Researcher: The target is a DUF2513 domain-containing protein from Pseudomonadota: MKRNMDLVRSILLELEGRTPNLTKNDDFGYNLEEVATELATDKNTLTHHLTLMFEAGLIDGWALRGLAHPPGKALRLDSDYVFHVVPRHLTWEGHEFLDSVRDAEIWMYTKSTAVSVGSFGFDTLKDLAKGFIKTKIKNHTGIEL

The starting antibody Fv, numbered sequentially along each chain, is: VH: QVQLQESGPGLVKPSETLSLTCTVSGFSIRYFNLHWVRQAPGKGLEWLGVIYDRGTISYNTPFTSRLTISVDTSKNQFSLKLSSVTAADTAVYYCAREGYGDDMHWGQGTLVTVSS VL: EIVLTQSPDFQSVTPKEKVTITCRASQSVGILLHWYQQKPDQSPKLLIKHASELVSGIPSRFSGSGSGTDFTLTINSLEAEDAATYYCQQYRFSTRTFGQGTKLEIK

A model of the two together, with the target as the first chain:
């Protein structure tokens, strides 16, 4: 499943606007069915991206780890493999990334540049977005940052 | 299931305001860029404008004085108003959603005729 | 202000033939170009995004190529259902532009 950076940005926006359930019960964390509906995606795609975002340090939460158990395969006890992430909040880095790409015009220019050069690393996207923000400020105010 | 449906009057008199609403389902309007496109009979596609997921609007240059795009997130709807219409504004009007990875989903389109 | 010029405007073609449609932009759009198919009385249907990325569910006989200012849509082994009008669209900038369209008819 390909990483979709439009979806990553939309997940950060949606989770920022929600309050997670931090009590330990069946509804712990965010209501992921509601999040998937709001974002026009399915739960499998959403959970895949949440796992990647957790591994990238954009979100924090509870990671359920375990063994890969594919059909017809022997159990492997030492697999370091995340089955599921229960997100708790955006990290500081997650907020900083979101703030750099929050503006839709900045995001459009950022992602169009990234698509053209074939690079989607978070640091690359953040640097591109900062460049477009500086240009927008200069064009509107005359102030060069 | 992503769906977009245009609605509004099929007939508008010259000099009046053409008003259309796009009702969407299967997604929250606030996370996607939303477009209006039109097609005069027998002609090509003409982009009218976009409202971005954060509320910024961009209009096609010839329409900046006559066109208003707006959104009502509580109703999951966005709208088009085109003032001072003439027969040249007779067209099928489409709404469209710009999705993840630059995918596009289109409404069915609605014909609006400008005639006395 | 980006003008997209398609060629040809019209083409009458025989089934099973290879069809090539071109789109030329007045300035570079990188790879940020869509190809659409529109059949009579229907909404446009996205075929290709990012100049060459086939959309899920679109037959593999469709392909796209090009970058910058020169783009090509190719239909390998044309089928009768491919009779339609084809549009390129640029989305490099906040304003979007369509080409004038290319109509394909079956002989």
């Amino acid at each position: 499943m390909k990483r979709n950076m439009d979806l990553v940005r939309s997940i950060l926006l949606e989770l920022e606007g929600r309050t997670p359930n931090l009590t330990k019960n069946d509804d712990f964390g965010y209501n992921l069915e509601e999040v998937a509906t709001e974002l026009a995606t399915d739960k499998n795609t959403l959970t895949h991206h949440l796992t990647l975002m957790f591994e990238a340090g954009l979100i924090d939460g509870w990671a359920l780890r375990g063994l890969a158990h594919p059909p017809g395969k022997a159990l492997r006890l030492d697999s370091d493999y995340v089955f599921h992430v229960v997100p708790r909040h955006l990290t500081w880095e997650g907020h900083e990334f979101l703030d750099s790409v929050r503006d839709a015009e900045i995001w459009m220019y950022t992602k169009s540049t990234a698509v053209s050069v074939g690079s989607f690393g978070f640091d690359t996207l953040k640097d591109l977005a900062k460049g477009f923000i500086k240009t927008k400020i200069k064009n509107h105010t005359g102030i060069e940052l | 299931q992503v769906q977009l449906q245009e609605s509004g009057p099929g007939l508008v008199k010259p000099s009046e305001t053409l008003s259309l609403t796009c009702t969407v389902s299967g997604f929250s309007i606030r996370y996607f860029n939303l477009h209006w496109v039109r097609q005069a009979p027998g002609k090509g596609l003409e982009w009218l404008g976009v409202i971005y997921d954060r509320g910024t609007i961009s209009y096609n240059t010839p329409f900046t004085s006559r066109l208003t795009i707006s959104v009502d997130t509580s109703k999951n709807q966005f709208s088009l108003k085109l003032s001072s219409v003439t027969a040249a504004d007779t067209a099928v009007y489409y709404c469209a959603r710009e999705g993840y990875g630059d995918d596009m989903h289109w409404g069915q389109g609605t014909l609006v005729t400008v005639s006395s | 202000e980006i003008v997209l010029t398609q060629s040809p405007d019209f083409q009458s073609v025989t089934p099973k033939e290879k069809v090539t449609i071109t789109c030329r932009a007045s300035q570079s759009v990188g790879i940020l170009l869509h190809w659409y198919q529109q059949k009579p009385d229907q909404s446009p249907k996205l075929l290709i995004k990012h100049a060459s990325e086939l959309v899920s569910g679109i037959p593999s006989r469709f392909s796209g190529s090009g970058s910058g200012t020169d783009f090509t849509l190719t239909i390998n082994s044309l089928e009768a259902e491919d009779a339609a009008t084809y549009y390129c669209q640029q989305y490099r900038f906040s304003t979007r532009t369509f080409g004038q369209g290319t109509k394909l008819e079956i002989k």

Modeller: Every structure and effect here is computed rather than measured, with outcomes resting on how a prediction model rates the interface.

Researcher: What happens with H:Y100H and H:D102G in the heavy chain, plus L:V55A in the light?

Modeller: The variant is far less likely to bind, by the model. H:Y100 lay against target D6, L7, S10 and L39, and H:D102 paired with target K111, while L:V55 had no consistent contact. The variant cannot be placed reliably, so the responsible substitution is unclear.

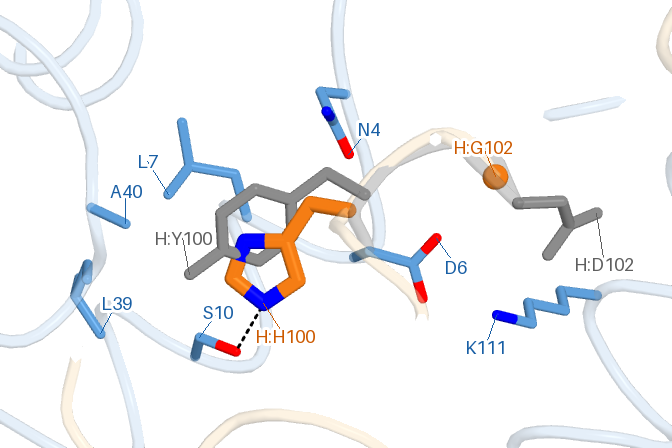
H:Y100H and H:D102G near target D6, L39 and K111, with old side chains gray, new ones orange and target residues blue. Throughout, dashed lines are the polar contacts of just the one model drawn; some don't hold up in repeat predictions, and the text doesn't count them.

Researcher: And H:Y31K, H:Y52F and H:Y100L?

Modeller: Predicted binding becomes much less likely, with no dependable pose. The lost tyrosines supplied hydrogen bonds from H:Y31 to target E14 and from H:Y100 to the target's L39 backbone, plus packing of H:Y52 against target A104 and M108. Any of these might matter.

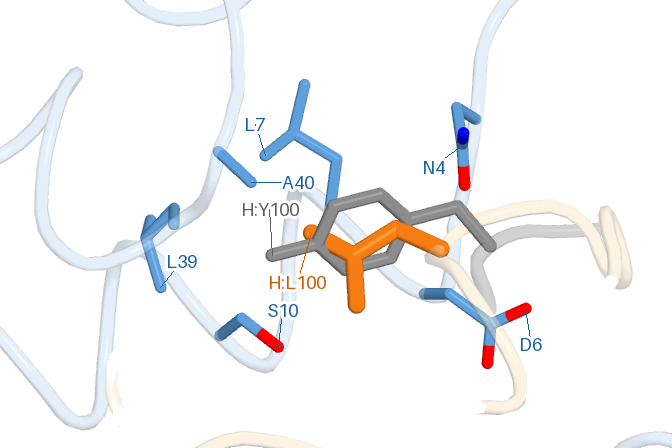
H:Y100L beside target D6, L7, S10 and L39.

Researcher: What about L:Y91I with L:F93I, in CDR-L3?

Modeller: The model finds this variant more likely to bind, and it becomes the baseline. L:I91 grazes target S112, where tyrosine had no steady partner. L:I93 keeps a faint contact with target M108 and adds Y109. Smaller branched side chains may fit this helix better, but such light contacts explain little.

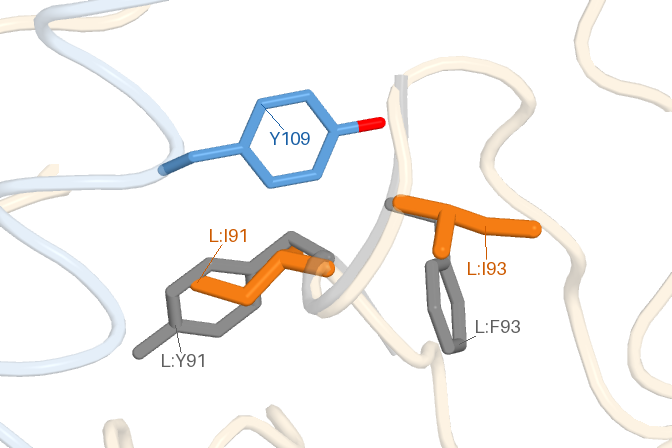
L:F93I and L:Y91I with target Y109.

Researcher: How do H:R30H and L:S94H fare?

Modeller: They make binding far less likely in the prediction, and no pose is trustworthy. H:R30 formed salt bridges with target E14 and E38, which a shorter, mostly neutral histidine would struggle to replace. L:S94 only skimmed target E105, M108 and Y109, though added bulk there could also contribute.

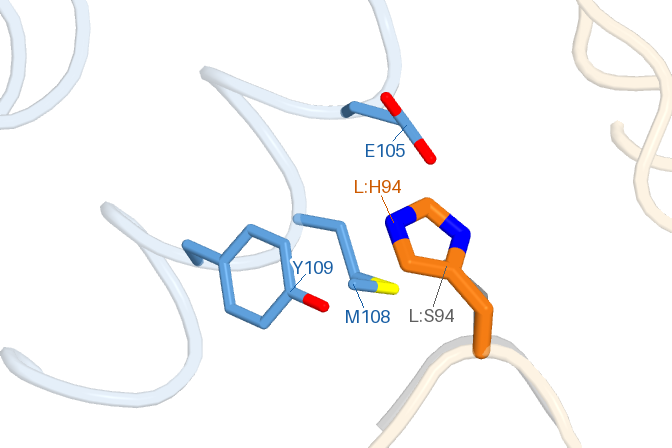
L:S94H, laid onto the earlier pose, near target E105, M108 and Y109.

Researcher: What does H:Y100H do alone?

Modeller: It raises the predicted likelihood of binding and is carried forward. This CDR-H3 residue still rests against target D6 and L7, but trades its packing and backbone hydrogen bond at L39 for a hydrogen bond to S10. A compact polar ring seems to suit the site. Its earlier failure therefore suggests a cost from H:D102G or L:V55A, although the baseline also differed.

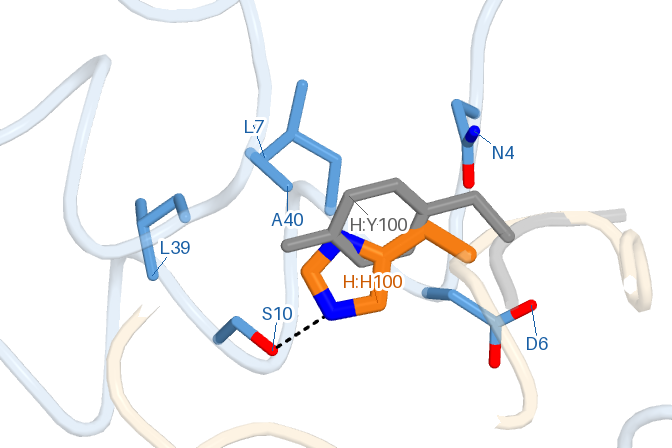
H:Y100H among target D6, L7, S10 and L39.

Researcher: And H:G26N, H:F27Y and H:D102T?

Modeller: That combination is less likely to bind, by the model. H:N26 loses glycine's faint contacts, while H:Y27 still meets target A40. H:T102 removes a negative charge near target D6 but gives up the K111 salt bridge. H:S28 also loses its packing and backbone hydrogen bond with target E38. These losses may outweigh the contact H:R54 gains with target A104.

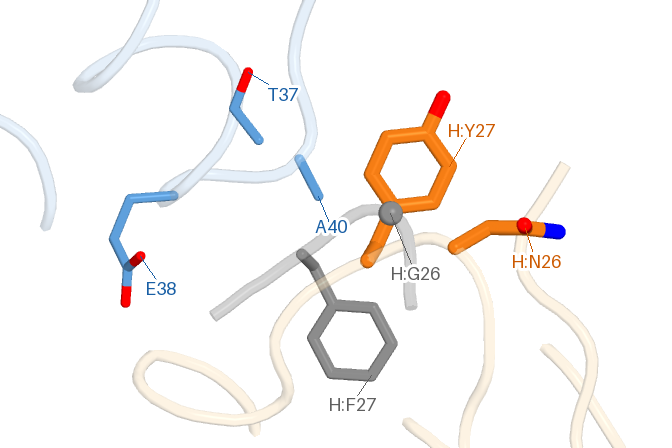
H:F27Y and H:G26N near target T37, E38 and A40.

Researcher: What comes of H:F32Y, L:I93W and L:S94W?

Modeller: The modelled chance of binding falls sharply. H:Y32 exchanges packing against target L39 and A40 for a hydrogen bond to the L39 backbone, and H:F27 loses target A40. L:W94 gains contact with target A104, E105 and M108, while L:W93 stays peripheral. The new contacts may not compensate for the lost hydrophobic packing.

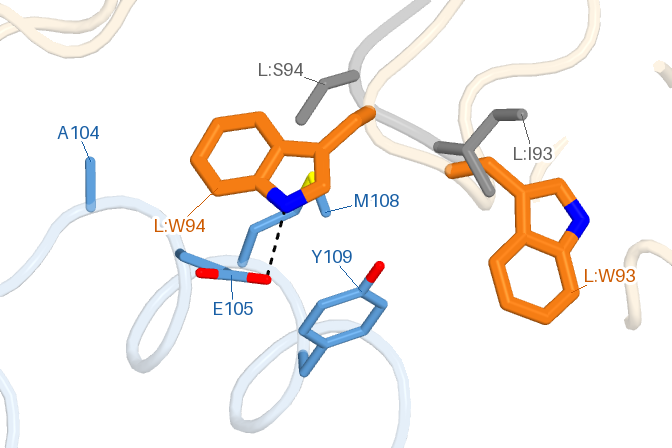
L:S94W and L:I93W beside target A104, E105, M108 and Y109.

Researcher: What about H:D53W, in CDR-H2?

Modeller: Binding is predicted to be far less likely. Aspartate formed a salt bridge with target R9, and the tryptophan variant has no reliable placement. Lost charge, added bulk or both could be responsible.

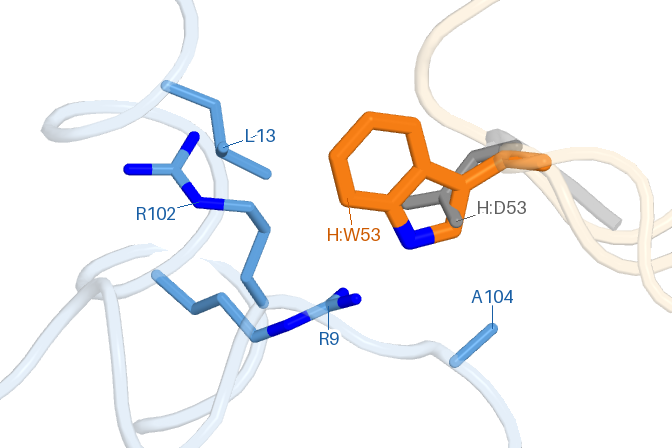
H:D53W near target R9, L13 and A104.

Researcher: And L:L32S, in CDR-L1?

Modeller: It is about as likely to bind, by the model, so the baseline stays. Leucine's packing against target S112 becomes a hydrogen bond to the same residue, apparently an even trade.

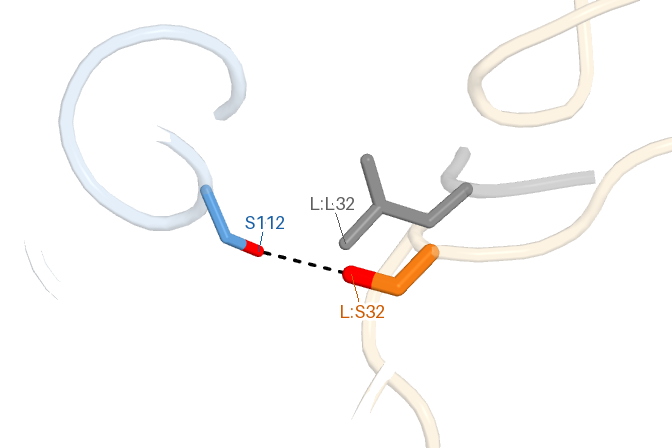
L:L32S beside target S112.

Researcher: How about H:D53E, H:H100Y and L:I93F?

Modeller: The model rates binding much less likely. H:E53 keeps the bridge to target R9 and adds A104. H:Y100 regains target L39 but drops the S10 hydrogen bond, while H:F32 loses L39. L:F93 just brushes target M108. Undoing the favorable histidine probably contributes, but the contacts do not explain so large a fall.

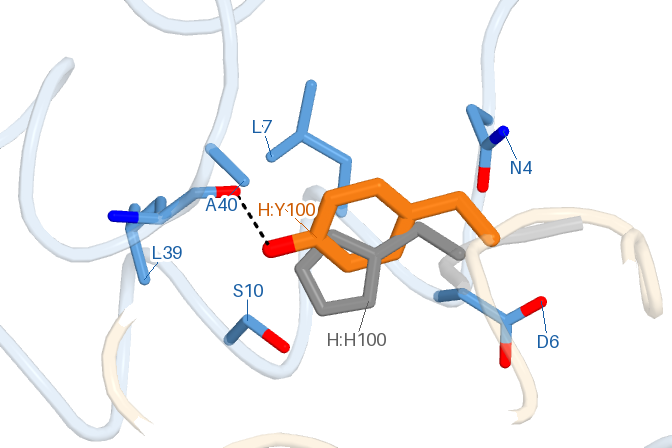
H:H100Y among target D6, L7, S10 and L39.

Researcher: What follows from H:F27S, H:Y31V and H:H100R?

Modeller: A steep drop in the predicted likelihood of binding, with no settled pose. Three rings disappear together: H:F27 from target A40, H:Y31 from target S10, L13, E14 and L39, and H:H100 from target D6, L7 and S10. Serine and valine plausibly cover too little surface, though no substitution is isolated.

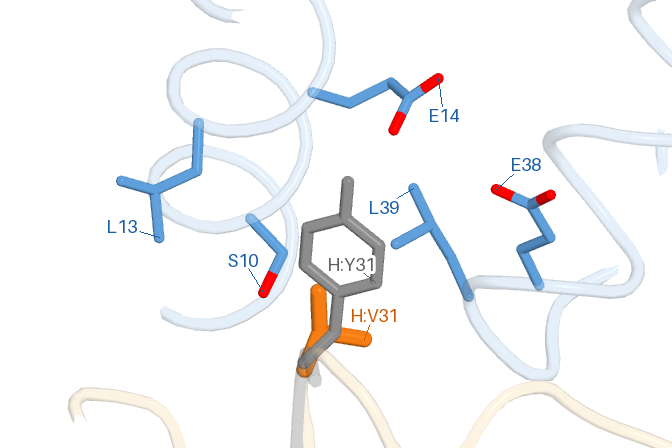
H:Y31V, laid onto the earlier pose, near target L13, E14 and L39.

Researcher: And H:I57T, L:G30L and L:L32S?

Modeller: This variant is more likely to bind, by the model, and all three substitutions join the baseline. L:L30 reaches target S116, which glycine did not, and L:S32 hydrogen-bonds to target S112. Nearby, L:I31 gains packing against target S116, L:R92 a hydrogen bond to S112, and L:I93 packing against Y109. H:57 has no steady contact before or after. Since L:L32S alone changed little, L:G30L is a plausible contributor, perhaps in cooperation with it.

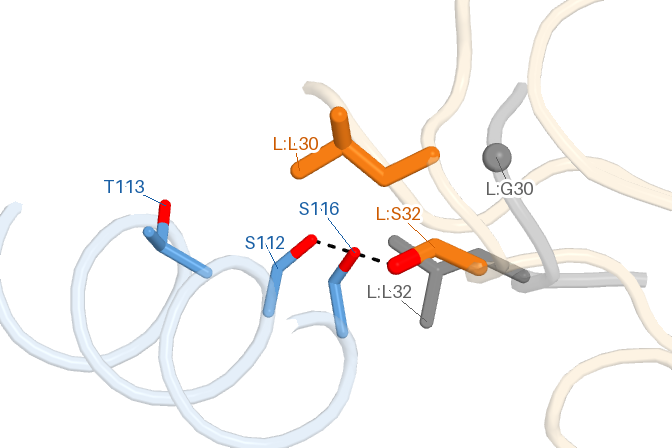
L:L32S and L:G30L beside target S112, T113 and S116.

Researcher: What do H:F32H, H:H100I and L:R92L do?

Modeller: They leave binding far less likely, according to the model, and the pose uncertain. Aliphatic side chains cannot reproduce the hydrogen bonds from H:H100 to target S10, or from L:R92 to target S112, T113 and the Y109 backbone. H:F32H also puts a polar ring where phenylalanine met target L39 and A40. Each is a possible cause.

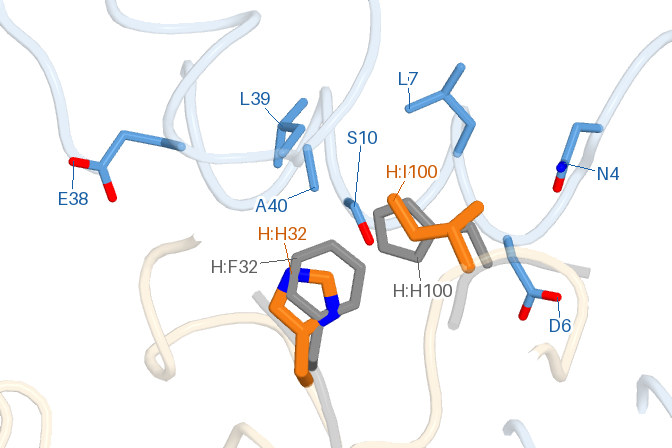
H:H100I and H:F32H near target D6, S10, L39 and A40.

Researcher: What about L:L30V, L:R92T and L:S94H?

Modeller: The predicted chance of binding goes down. L:V30 scarcely reaches target S116, and L:T92 loses arginine's hydrogen bonds. L:H94 gains packing and a hydrogen bond at target E105, and L:I93 settles against target E105 and M108. That suggests the new contacts are worth less than those the longer side chains made.

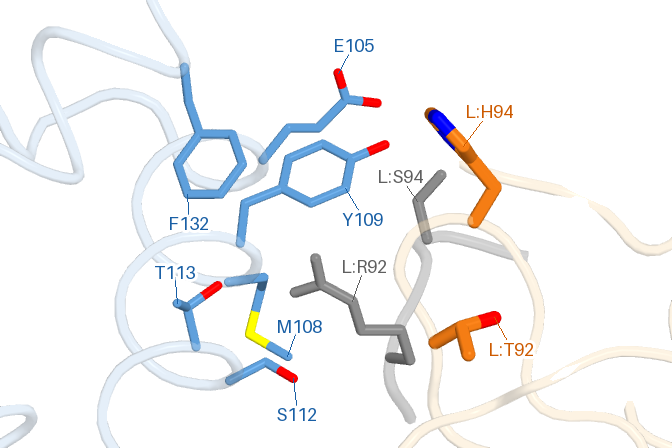
L:R92T and L:S94H near target E105, Y109, S112 and T113.

Researcher: And H:G26D with H:R30Y?

Modeller: By the model, this pair is much less likely to bind, and it cannot be placed with confidence. H:G26 lay lightly against target T37 and A40, while H:R30 bridged target E14 and E38. Removing a positive charge and adding a negative one probably suits this acidic patch poorly.

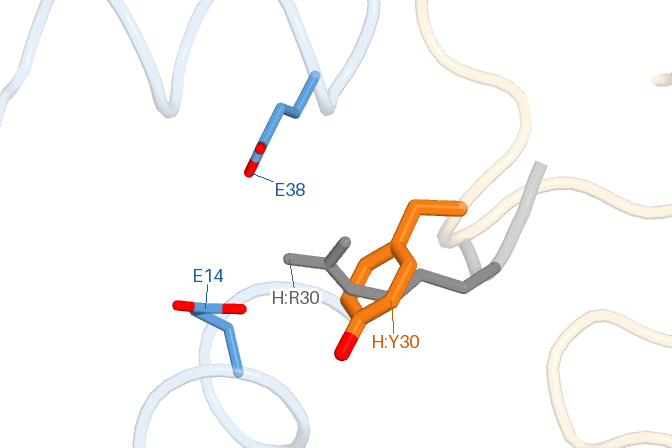
H:R30Y, laid onto the earlier pose, with target E14 and E38.

Researcher: How does H:H100A fare?

Modeller: Modelled binding becomes far less likely. Alanine only grazes target N4 and D6, losing the ring's packing against D6 and L7 and its bond to S10. H:S28 swaps its backbone-to-backbone bond with target E38 for another hydrogen bond, and L:S94 gains one to target E105. Histidine seems to fill a space that alanine leaves open, while fitting better than tyrosine.

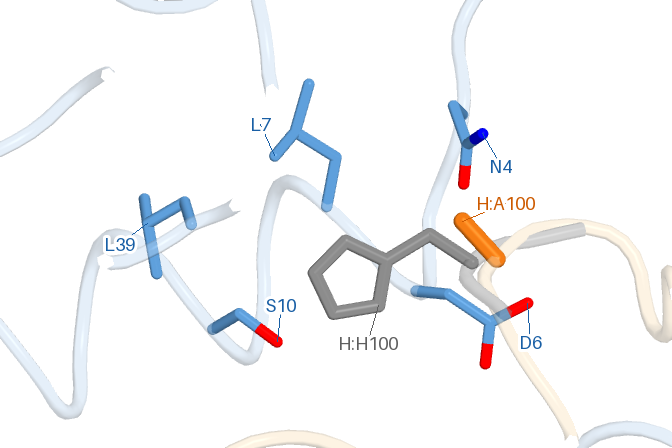
H:H100A among target N4, D6, L7 and S10.

Researcher: Which design is best overall?

Modeller: The one carrying H:I57T, H:Y100H, L:G30L, L:L32S, L:Y91I and L:F93I. It is predicted to be far more likely to bind than the start, with a confidently modelled interface. Its sequence is: VH: QVQLQESGPGLVKPSETLSLTCTVSGFSIRYFNLHWVRQAPGKGLEWLGVIYDRGTTSYNTPFTSRLTISVDTSKNQFSLKLSSVTAADTAVYYCAREGHGDDMHWGQGTLVTVSS VL: EIVLTQSPDFQSVTPKEKVTITCRASQSVLISLHWYQQKPDQSPKLLIKHASELVSGIPSRFSGSGSGTDFTLTINSLEAEDAATYYCQQIRISTRTFGQGTKLEIK

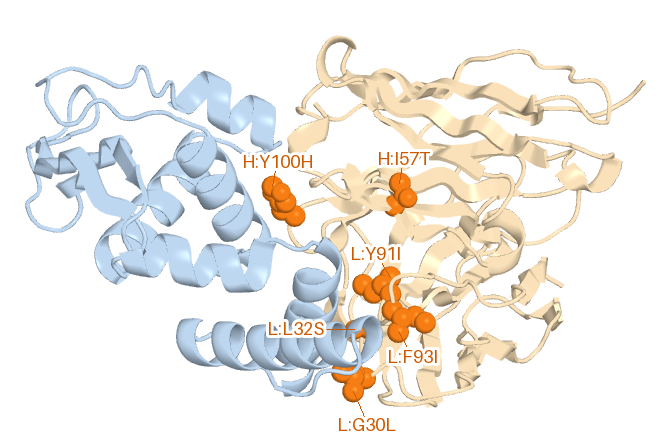
The final complex, with the target pale blue, the binder pale orange and side chains that differ from the start as orange spheres.

Researcher: What does this target want from a binder?

Modeller: The predictions most directly favor histidine at H:100, against target D6, L7 and S10, and aspartate over tryptophan at H:53, opposite target R9. Combined substitutions suggest keeping arginine at H:30 for target E14 and E38, aspartate at H:102 for target K111, and the aromatics H:F27, H:Y31 and H:F32 around target E14, L39 and A40.

Along the target helix from Y109 to S116, they favor leucine at L:30 together with serine at L:32, isoleucines at L:91 and L:93, and a long hydrogen-bond donor, arginine, at L:92. They disfavor shrinking H:100 to alanine, removing salt bridges, and combinations that gain contacts near target E105 while giving up established packing or hydrogen bonds.